# Exploring a minibinder for a Pontibacter CsgH-like protein

The target is a CsgH-like domain-containing protein from Pontibacter.

Target sequence: MNLLLLMCLATIVFAGQQTQATPYDARIETEWQDGRLQISNVFENNSPGKANFTYKFRCSRQGRSGTSTTSQAGAFQAAPGQTVTLSQTTVSVSPADDLRLHLDVFRDGKPVATATYSSGQE

Starting minibinder: MKKEIRIKVESPEESIALSNQLNDKDGYDYEYEAMTGIFDITYDVEKIGEKPKLSFNGKEFPIEYLN

A model of the two together, with the target as the first chain:
Amino acid sequence: MNLLLLMCLATIVFAGQQTQATPYDARIETEWQDGRLQISNVFENNSPGKANFTYKFRCSRQGRSGTSTTSQAGAFQAAPGQTVTLSQTTVSVSPADDLRLHLDVFRDGKPVATATYSSGQE
Amino acid sequence: MKKEIRIKVESPEESIALSNQLNDKDGYDYEYEAMTGIFDITYDVEKIGEKPKLSFNGKEFPIEYLN
Repeated sequence: MNLLLLMCLATIVFAGQQTQATPYDARIETEWQDGRLQISNVFENNSPGKANFTYKFRCSRQGRSGTSTTSQAGAFQAAPGQTVTLSQTTVSVSPADDLRLHLDVFRDGKPVATATYSSGQE
Repeated sequence: MKKEIRIKVESPEESIALSNQLNDKDGYDYEYEAMTGIFDITYDVEKIGEKPKLSFNGKEFPIEYLN
């Protein structure tokens, strides 16, 4: 009859991983409108220093009528706390298309941020 | 058959308009370099025709045919 061995402990569940804040953040922001995907490639400098960067954006689309591969690249500067829109584009996408987007950002030739988007998995 | 062309855009607005037109049709592939404003475009003549129709505000982009 002694209940000293029966403890209801509040358990802190570590089911997920916490992501650490990173000095550089890349995002692919998307909005669907009438079978078109509006794409904004965005970078945020969360570091204390201003720096020069380059980016590469790739868009791969596989559809019933064929495939396409496109890319955009450029250079930019970002101050501490600055958010920069790197590029904007729109892609016509049907429900059967497989669309894959990949954004890489580099500093001094080294990758410092990445983002991806895949259609059909959403 | 594939043909290669080059278009230089002079503003971000032109780059958006051109990329949207290329993205809207089957048969185009391209690389765009924002520092130079240059699109290097490859297209499938059977899908697009011999001369692409690419414009901004009613004015056709000047096209350099590479082949």

Every structure and outcome described here is a computer prediction, and none has been checked by experiment.

## 1. What do Asn23Gln and Glu33Asn do to the binder?

Result: The variant is predicted to bind much more weakly than the baseline, meaning the best design so far, which for now is the starting one.

In the binder's first helix, Asn23 hydrogen bonds to target Thr89 and the Thr90 backbone while resting against Val91. The longer Gln23 keeps Thr89 and Val91 and reaches Thr70, but misses the Thr90 backbone. On the binder's second strand, Asn33 only grazes target Ala73, where Glu33 packed against it. Either loss could matter, and a new bond from binder Tyr30 to target Gln72 does not compensate.

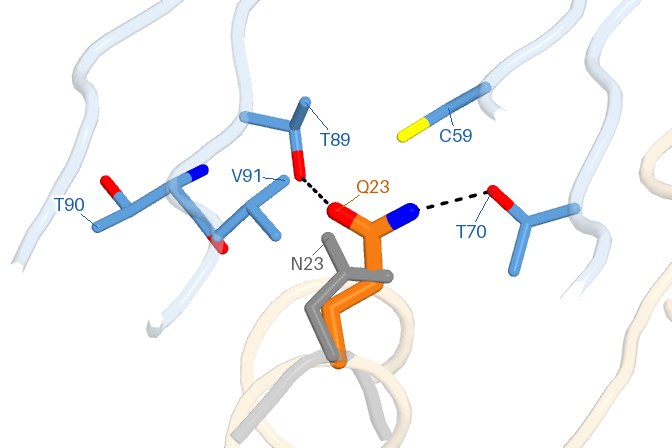
Asn23Gln near target Thr70, Thr89, Thr90 and Val91, with the old side chain gray, the new one orange and target residues blue. Dashes in these pictures mark polar contacts in a single prediction; only those that persist from model to model count as bonds in the text.

## 2. How do Ile16Leu and Glu33Leu fare?

Result: This pair scores below the baseline and is set aside.

Binder Ile16, in the first helix, just brushes target Gln88, and leucine adds only a faint touch on Thr89. Leu33 loses most of the packing that glutamate had against target Ala73. A more hydrophobic side chain does not guarantee closer contact, though the cost cannot be assigned to either replacement.

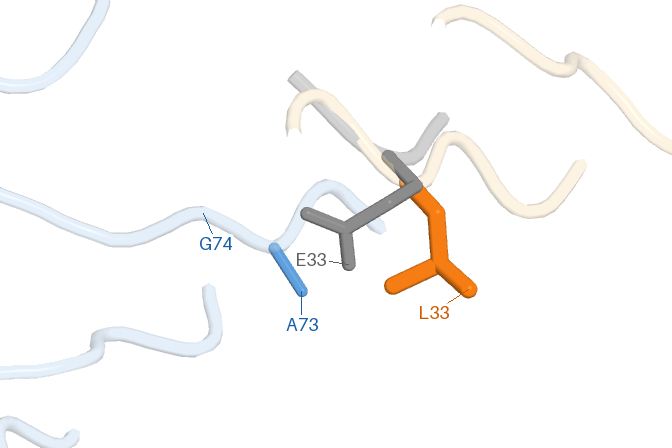
Glu33Leu beside target Ala73 and Gly74.

## 3. What follows from Tyr32Leu and Glu33Lys?

Result: The modelled interface deteriorates sharply.

Binder Tyr32 pairs its backbone with target Ser71 and Ala73, as neighboring strands do in a β-sheet, and packs against Gln72. The variant has no reliable placement on the target, so its contacts cannot be read. Losing the broad aromatic ring and reversing the charge next door are both plausible causes.

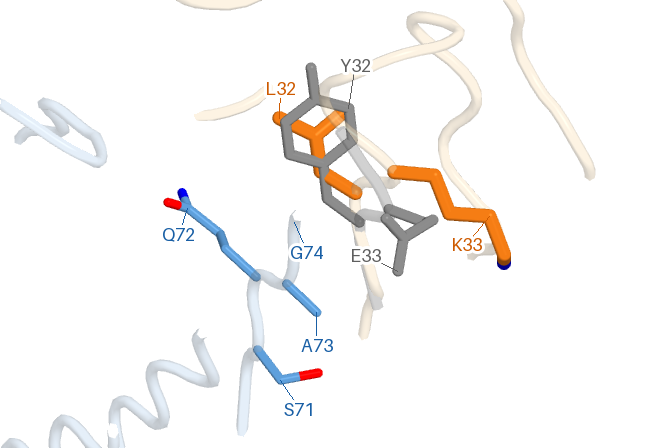
Tyr32Leu and Glu33Lys alongside target Ser71, Gln72, Ala73 and Gly74.

## 4. Where do Ser19Ala and Glu31Lys lead?

Result: Together they are predicted to diminish binding greatly.

Alanine lacks the hydroxyl through which Ser19, on the binder helix, bonds to target Thr89. Lysine reverses the charge of Glu31, a strand residue in only glancing contact with target Ser71. How the variant would dock is uncertain, and the two effects cannot be separated.

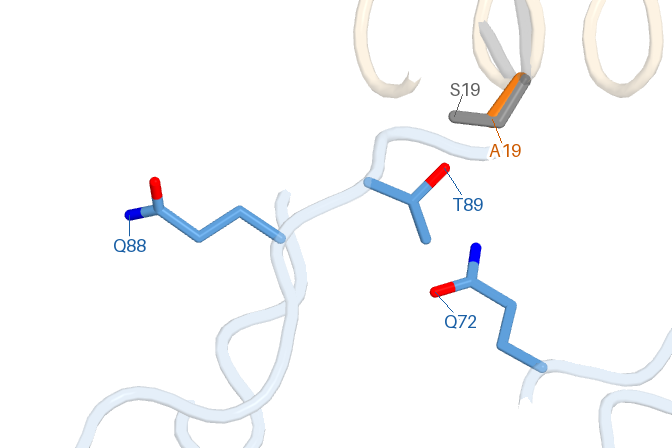
Ser19Ala near target Gln72, Gln88 and Thr89, with the variant overlaid on the earlier design's pose.

## 5. What is the effect of Asn23Met with Glu33Leu?

Result: The variant scores far below the baseline.

No convincing complex emerges. Methionine cannot reproduce the hydrogen bonds from the binder's Asn23 amide to target Thr89 and Thr90. Leu33 also appeared in variant 2 with a milder penalty, which casts suspicion on Met23 without isolating it.

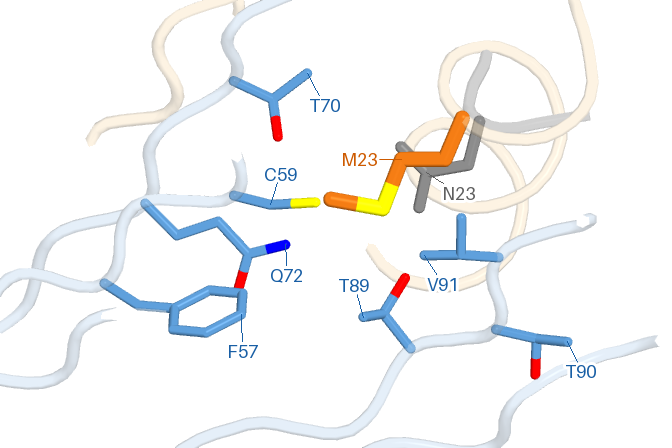
Asn23Met among target Phe57, Thr70, Thr89, Thr90 and Val91.

## 6. How does the binder respond to Asp29Leu and Glu33Ile?

Result: The pair is predicted to be strongly deleterious.

Asp29, on the binder's second strand, hydrogen bonds to the backbone of target Thr69, which a leucine side chain cannot do. Isoleucine replaces the glutamate that rests on target Ala73. Both swaps remove a negative charge, and the binder no longer settles into a dependable position.

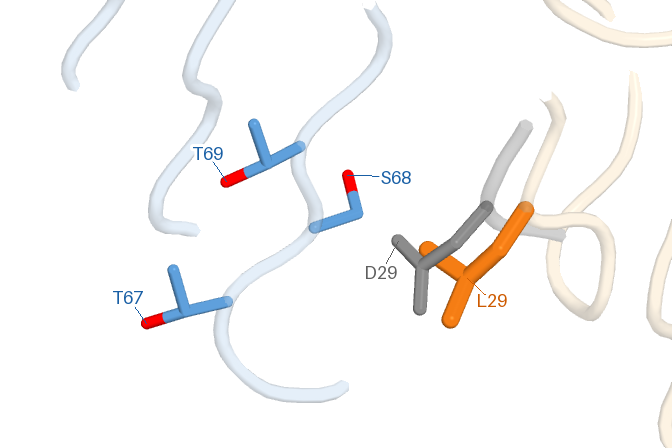
Asp29Leu beside target Thr67, Ser68 and Thr69.

## 7. What comes of Asp24Tyr and Asp29Leu?

Result: Much weaker binding is predicted.

Asp24, in the binder helix, forms a salt bridge with target Arg36 and a hydrogen bond with Ser92. Tyrosine is bulky and has no charge to offer the arginine, while Leu29 again gives up the side-chain bond to target Thr69. With the docking unresolved, either change could be responsible.

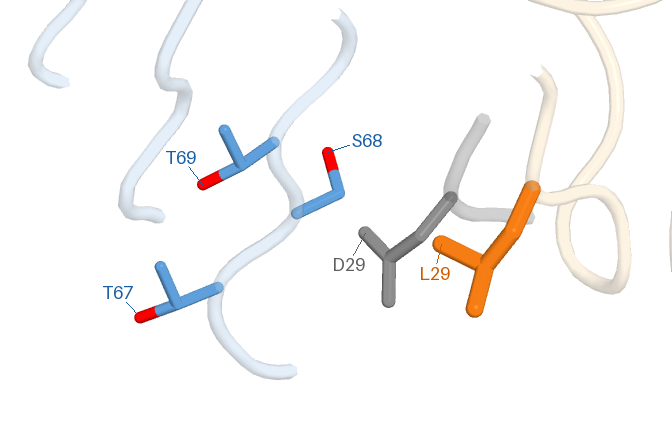
Asp29Leu in this variant, with target Thr67, Ser68 and Thr69.

## 8. What does Glu31Gly do on its own?

Result: The modelled interface deteriorates severely.

Binder Glu31 hardly meets target Ser71, so its contacts do not explain why the variant lacks a credible bound arrangement. Glycine is flexible and a poor strand former, and may loosen the stretch that pairs with the target. The missing charge could also matter.

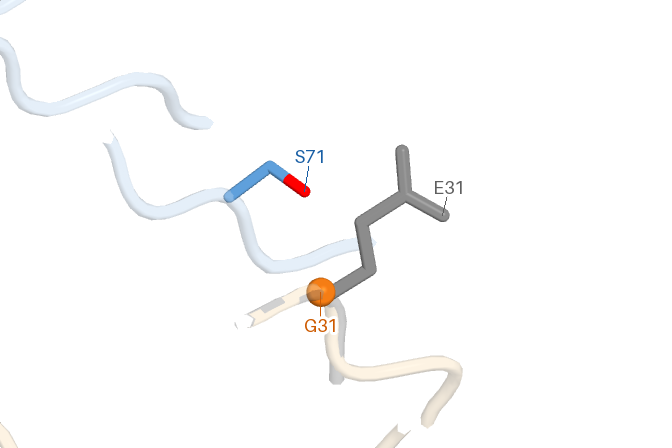
Glu31Gly opposite target Ser71.

## 9. What does Lys47Met do on its own?

Result: This variant is predicted to bind more tightly, and it becomes the baseline.

Lys47, in a binder loop, hydrogen bonds to the backbone of target Ser65. Met47 makes no consistent target contact here, so no new interaction accounts for the gain. One possibility is that removing a positive charge suits a target region containing Arg61 and Arg64.

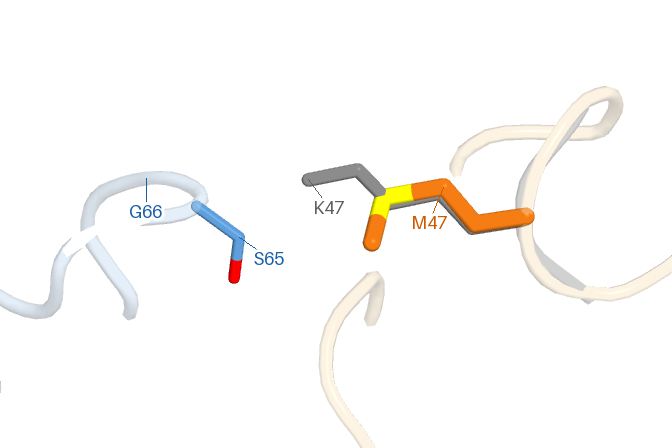
Lys47Met near target Ser65 and Gly66.

## 10. How does Ala34Trp fare?

Result: It scores far below the new baseline.

Binder Ala34 sits in the loop just beyond the second strand and pairs its backbone with target Ala73. With tryptophan, the binder's location becomes uncertain. The large ring may be hard to accommodate where the backbones approach so closely.

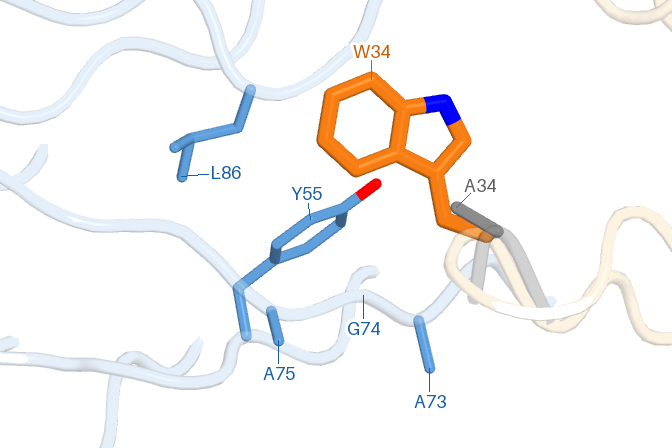
Ala34Trp near target Tyr55, Ala73, Gly74 and Ala75, with the variant superimposed on the earlier design's pose.

## 11. What happens with Asn23Tyr and Glu31Arg?

Result: The combination is predicted to diminish binding sharply.

Tyrosine puts a large ring where the binder's compact amide bonded to target Thr89 and Thr90, and arginine reverses the charge near target Ser71. No trustworthy complex is obtained. Glutamine, methionine and tyrosine at position 23 have all accompanied large losses, hinting that asparagine fits best, although each came with another replacement.

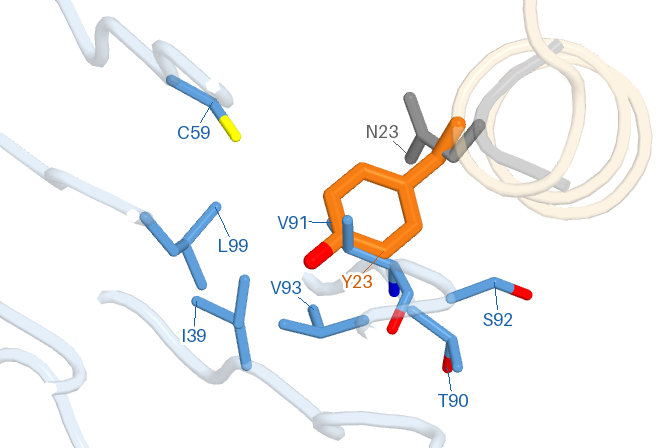
Asn23Tyr near target Thr90, Val91 and Ser92, with the variant overlaid on the earlier design's pose.

## 12. Where do Asp24Arg and Ala34Gly lead?

Result: The variant is predicted to bind far more weakly.

Binder Arg24 would bring a positive charge toward target Arg36, replacing a salt bridge with likely repulsion. Gly34 could in principle still pair with target Ala73, but makes the loop more flexible. The variant cannot be placed with confidence, so both explanations remain tentative.

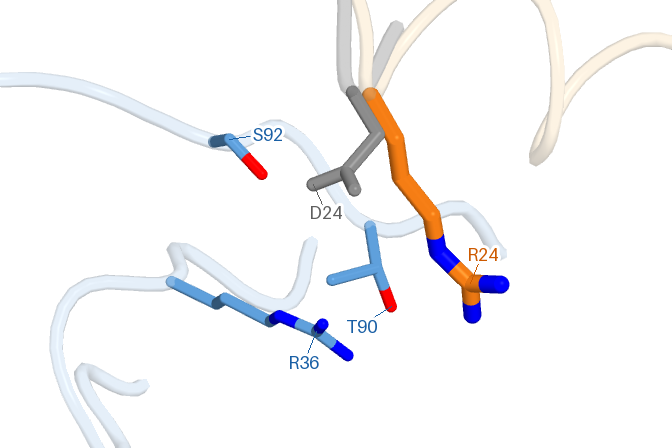
Asp24Arg with target Arg36, Thr90 and Ser92.

## 13. What is the effect of Ile16Gln?

Result: This single replacement is predicted to be highly deleterious.

Like isoleucine, Gln16 only skims target Gln88. Nearby, however, binder Ser19 loses its hydrogen bond to target Thr89. Ile16 may help hold the helix in position, a role that its light contact would not reveal.

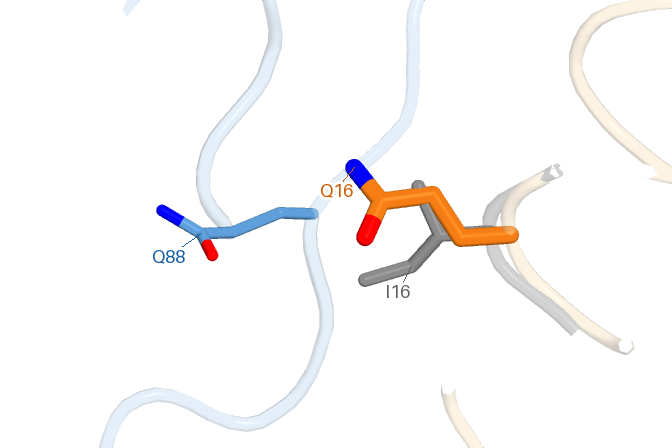
Ile16Gln next to target Gln88.

## 14. What comes of Ile16Val and Glu31Gln?

Result: The pair scores far below the baseline.

Both replacements are conservative: valine is one carbon smaller than isoleucine, and glutamine resembles glutamate without the charge. The faint contacts with target Gln88 and Ser71, respectively, persist and leave the drop unexplained. Exact shape at binder position 16, or charge at 31, may matter.

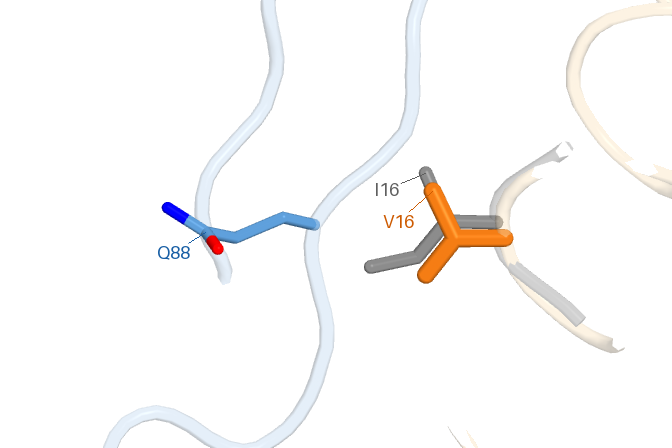
Ile16Val next to target Gln88.

## 15. How does the binder respond to Tyr32Ile?

Result: The modelled interface deteriorates markedly.

The binder slides along the target strand. Ile32 pairs with target Thr69 and Ser71 and packs on Thr70, whereas Tyr32 paired with Ser71 and Ala73 and packed on Gln72. Binder Asp29 and Tyr30 gain contacts with target Thr67 and Ser68, respectively, but helix residues Ser19 and Asn20 lose their bonds to the target's Thr89–Thr90 stretch.

The tyrosine ring appears to set a strand register in which the helix can also engage, a reading consistent with the leucine in variant 3.

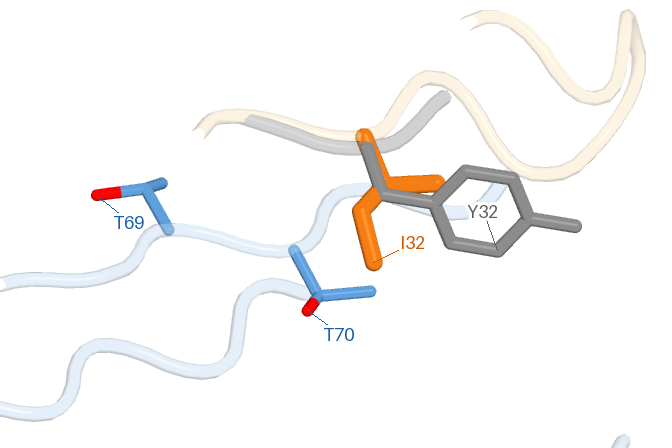
Tyr32Ile with target Thr69 and Thr70, with the old binder overlaid on the new pose.

## 16. What follows from Asn20Ser?

Result: The replacement is predicted to boost binding and joins Met47 in the baseline.

Asn20, on the binder helix, bonds to target Thr89 and the Thr90 backbone. Ser20 gives up Thr89 but engages both the backbone and the side chain of Thr90. The shorter hydroxyl side chain may fit this threonine more closely. The gain comes even though binder Tyr30 loses a backbone bond to target Thr69.

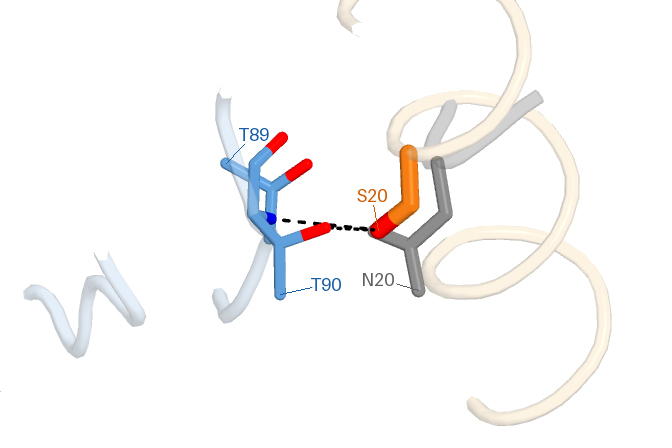
Asn20Ser beside target Thr89 and Thr90.

## 17. What happens with Tyr28Val and Tyr30Gln?

Result: The modelled interface improves, and both replacements are carried forward.

On the binder's second strand, Tyr28 had a backbone bond to target Ser68, whereas Val28 pairs with the Thr69 backbone. Gln30 keeps tyrosine's packing on target Thr70 and pairing with Ser71, and adds backbone pairing with Thr69 and a hydrogen bond to Thr70.

Binder Asp29 loses its bond to the Thr69 backbone, but Asn23 gains bonds to target Ser68 and Thr70, and Asp24 to the Ser92 backbone. Valine favors strands and glutamine suits a hydroxyl-rich surface, so together they may seat the binder more closely. Neither can be credited alone.

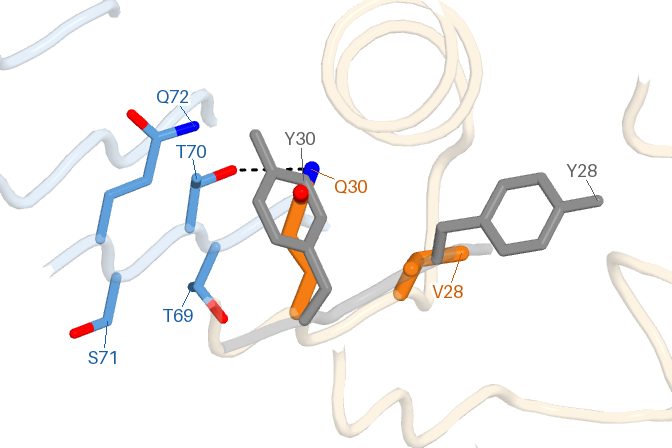
Tyr30Gln and Tyr28Val along target Thr69, Thr70, Ser71 and Gln72.

## 18. What do Ser19Leu and Met47Thr do to the binder?

Result: Far weaker binding is predicted, so the baseline stands.

Leucine removes the binder hydroxyl that bonds to target Thr89, as alanine did in variant 4. In this baseline Met47 rests against target Ser65, which the shorter threonine might not reach. The variant has no well-defined docking position, and either replacement could be the cause.

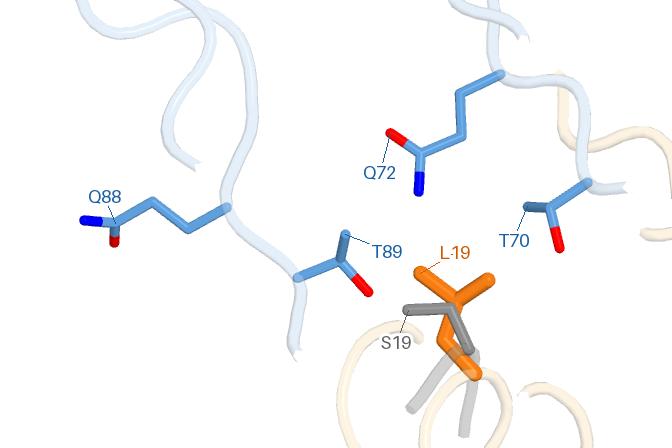
Ser19Leu among target Thr70, Gln72, Gln88 and Thr89.

## What this target wants from a binder

The best design is variant 17, which carries Asn20Ser, Tyr28Val, Tyr30Gln and Lys47Met. It scores far above the starting design, and its interface is predicted with confidence.

Final minibinder: MKKEIRIKVESPEESIALSSQLNDKDGVDQEYEAMTGIFDITYDVEMIGEKPKLSFNGKEFPIEYLN

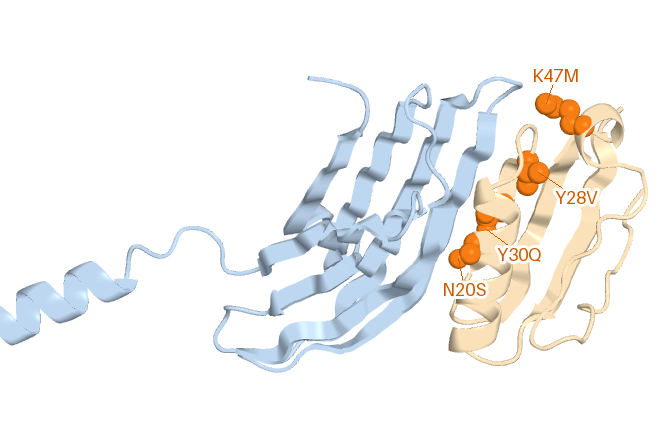
The whole final complex, with the target pale blue, the binder pale orange and side chains that differ from the start as orange spheres.

The predictions favor a binder that pairs its backbone along the target strand from Thr67 to Ala73, using Gly27, Val28, Gln30, Tyr32 and Ala34. The preferred side chains are a strand former at 28 combined with a polar amide at 30, an aromatic ring at 32 against target Gln72, and a small alanine at 34.

On the helix, they favor compact polar residues: binder Ser19, Ser20 and Asn23 hydrogen bond to the target's Thr89–Thr90 stretch, with Ile16 packing on Gln88. Acidic binder residues meet the target's arginines, Asp24 with Arg36 and Asp26 with Arg61, though position 26 was never varied. At binder position 47, near target Ser65, methionine is preferred to lysine.

The clearest replacements to avoid, each tested alone, are glutamine at 16, glycine at 31, isoleucine at 32 and tryptophan at 34. Paired replacements also argue, less directly, against removing the hydroxyl at 19, enlarging Asn23, or giving up the acids at 24, 29, 31 and 33. Across this serine- and threonine-rich surface, the predictions favor aligned backbones and well-placed hydrogen bonds over added hydrophobic bulk.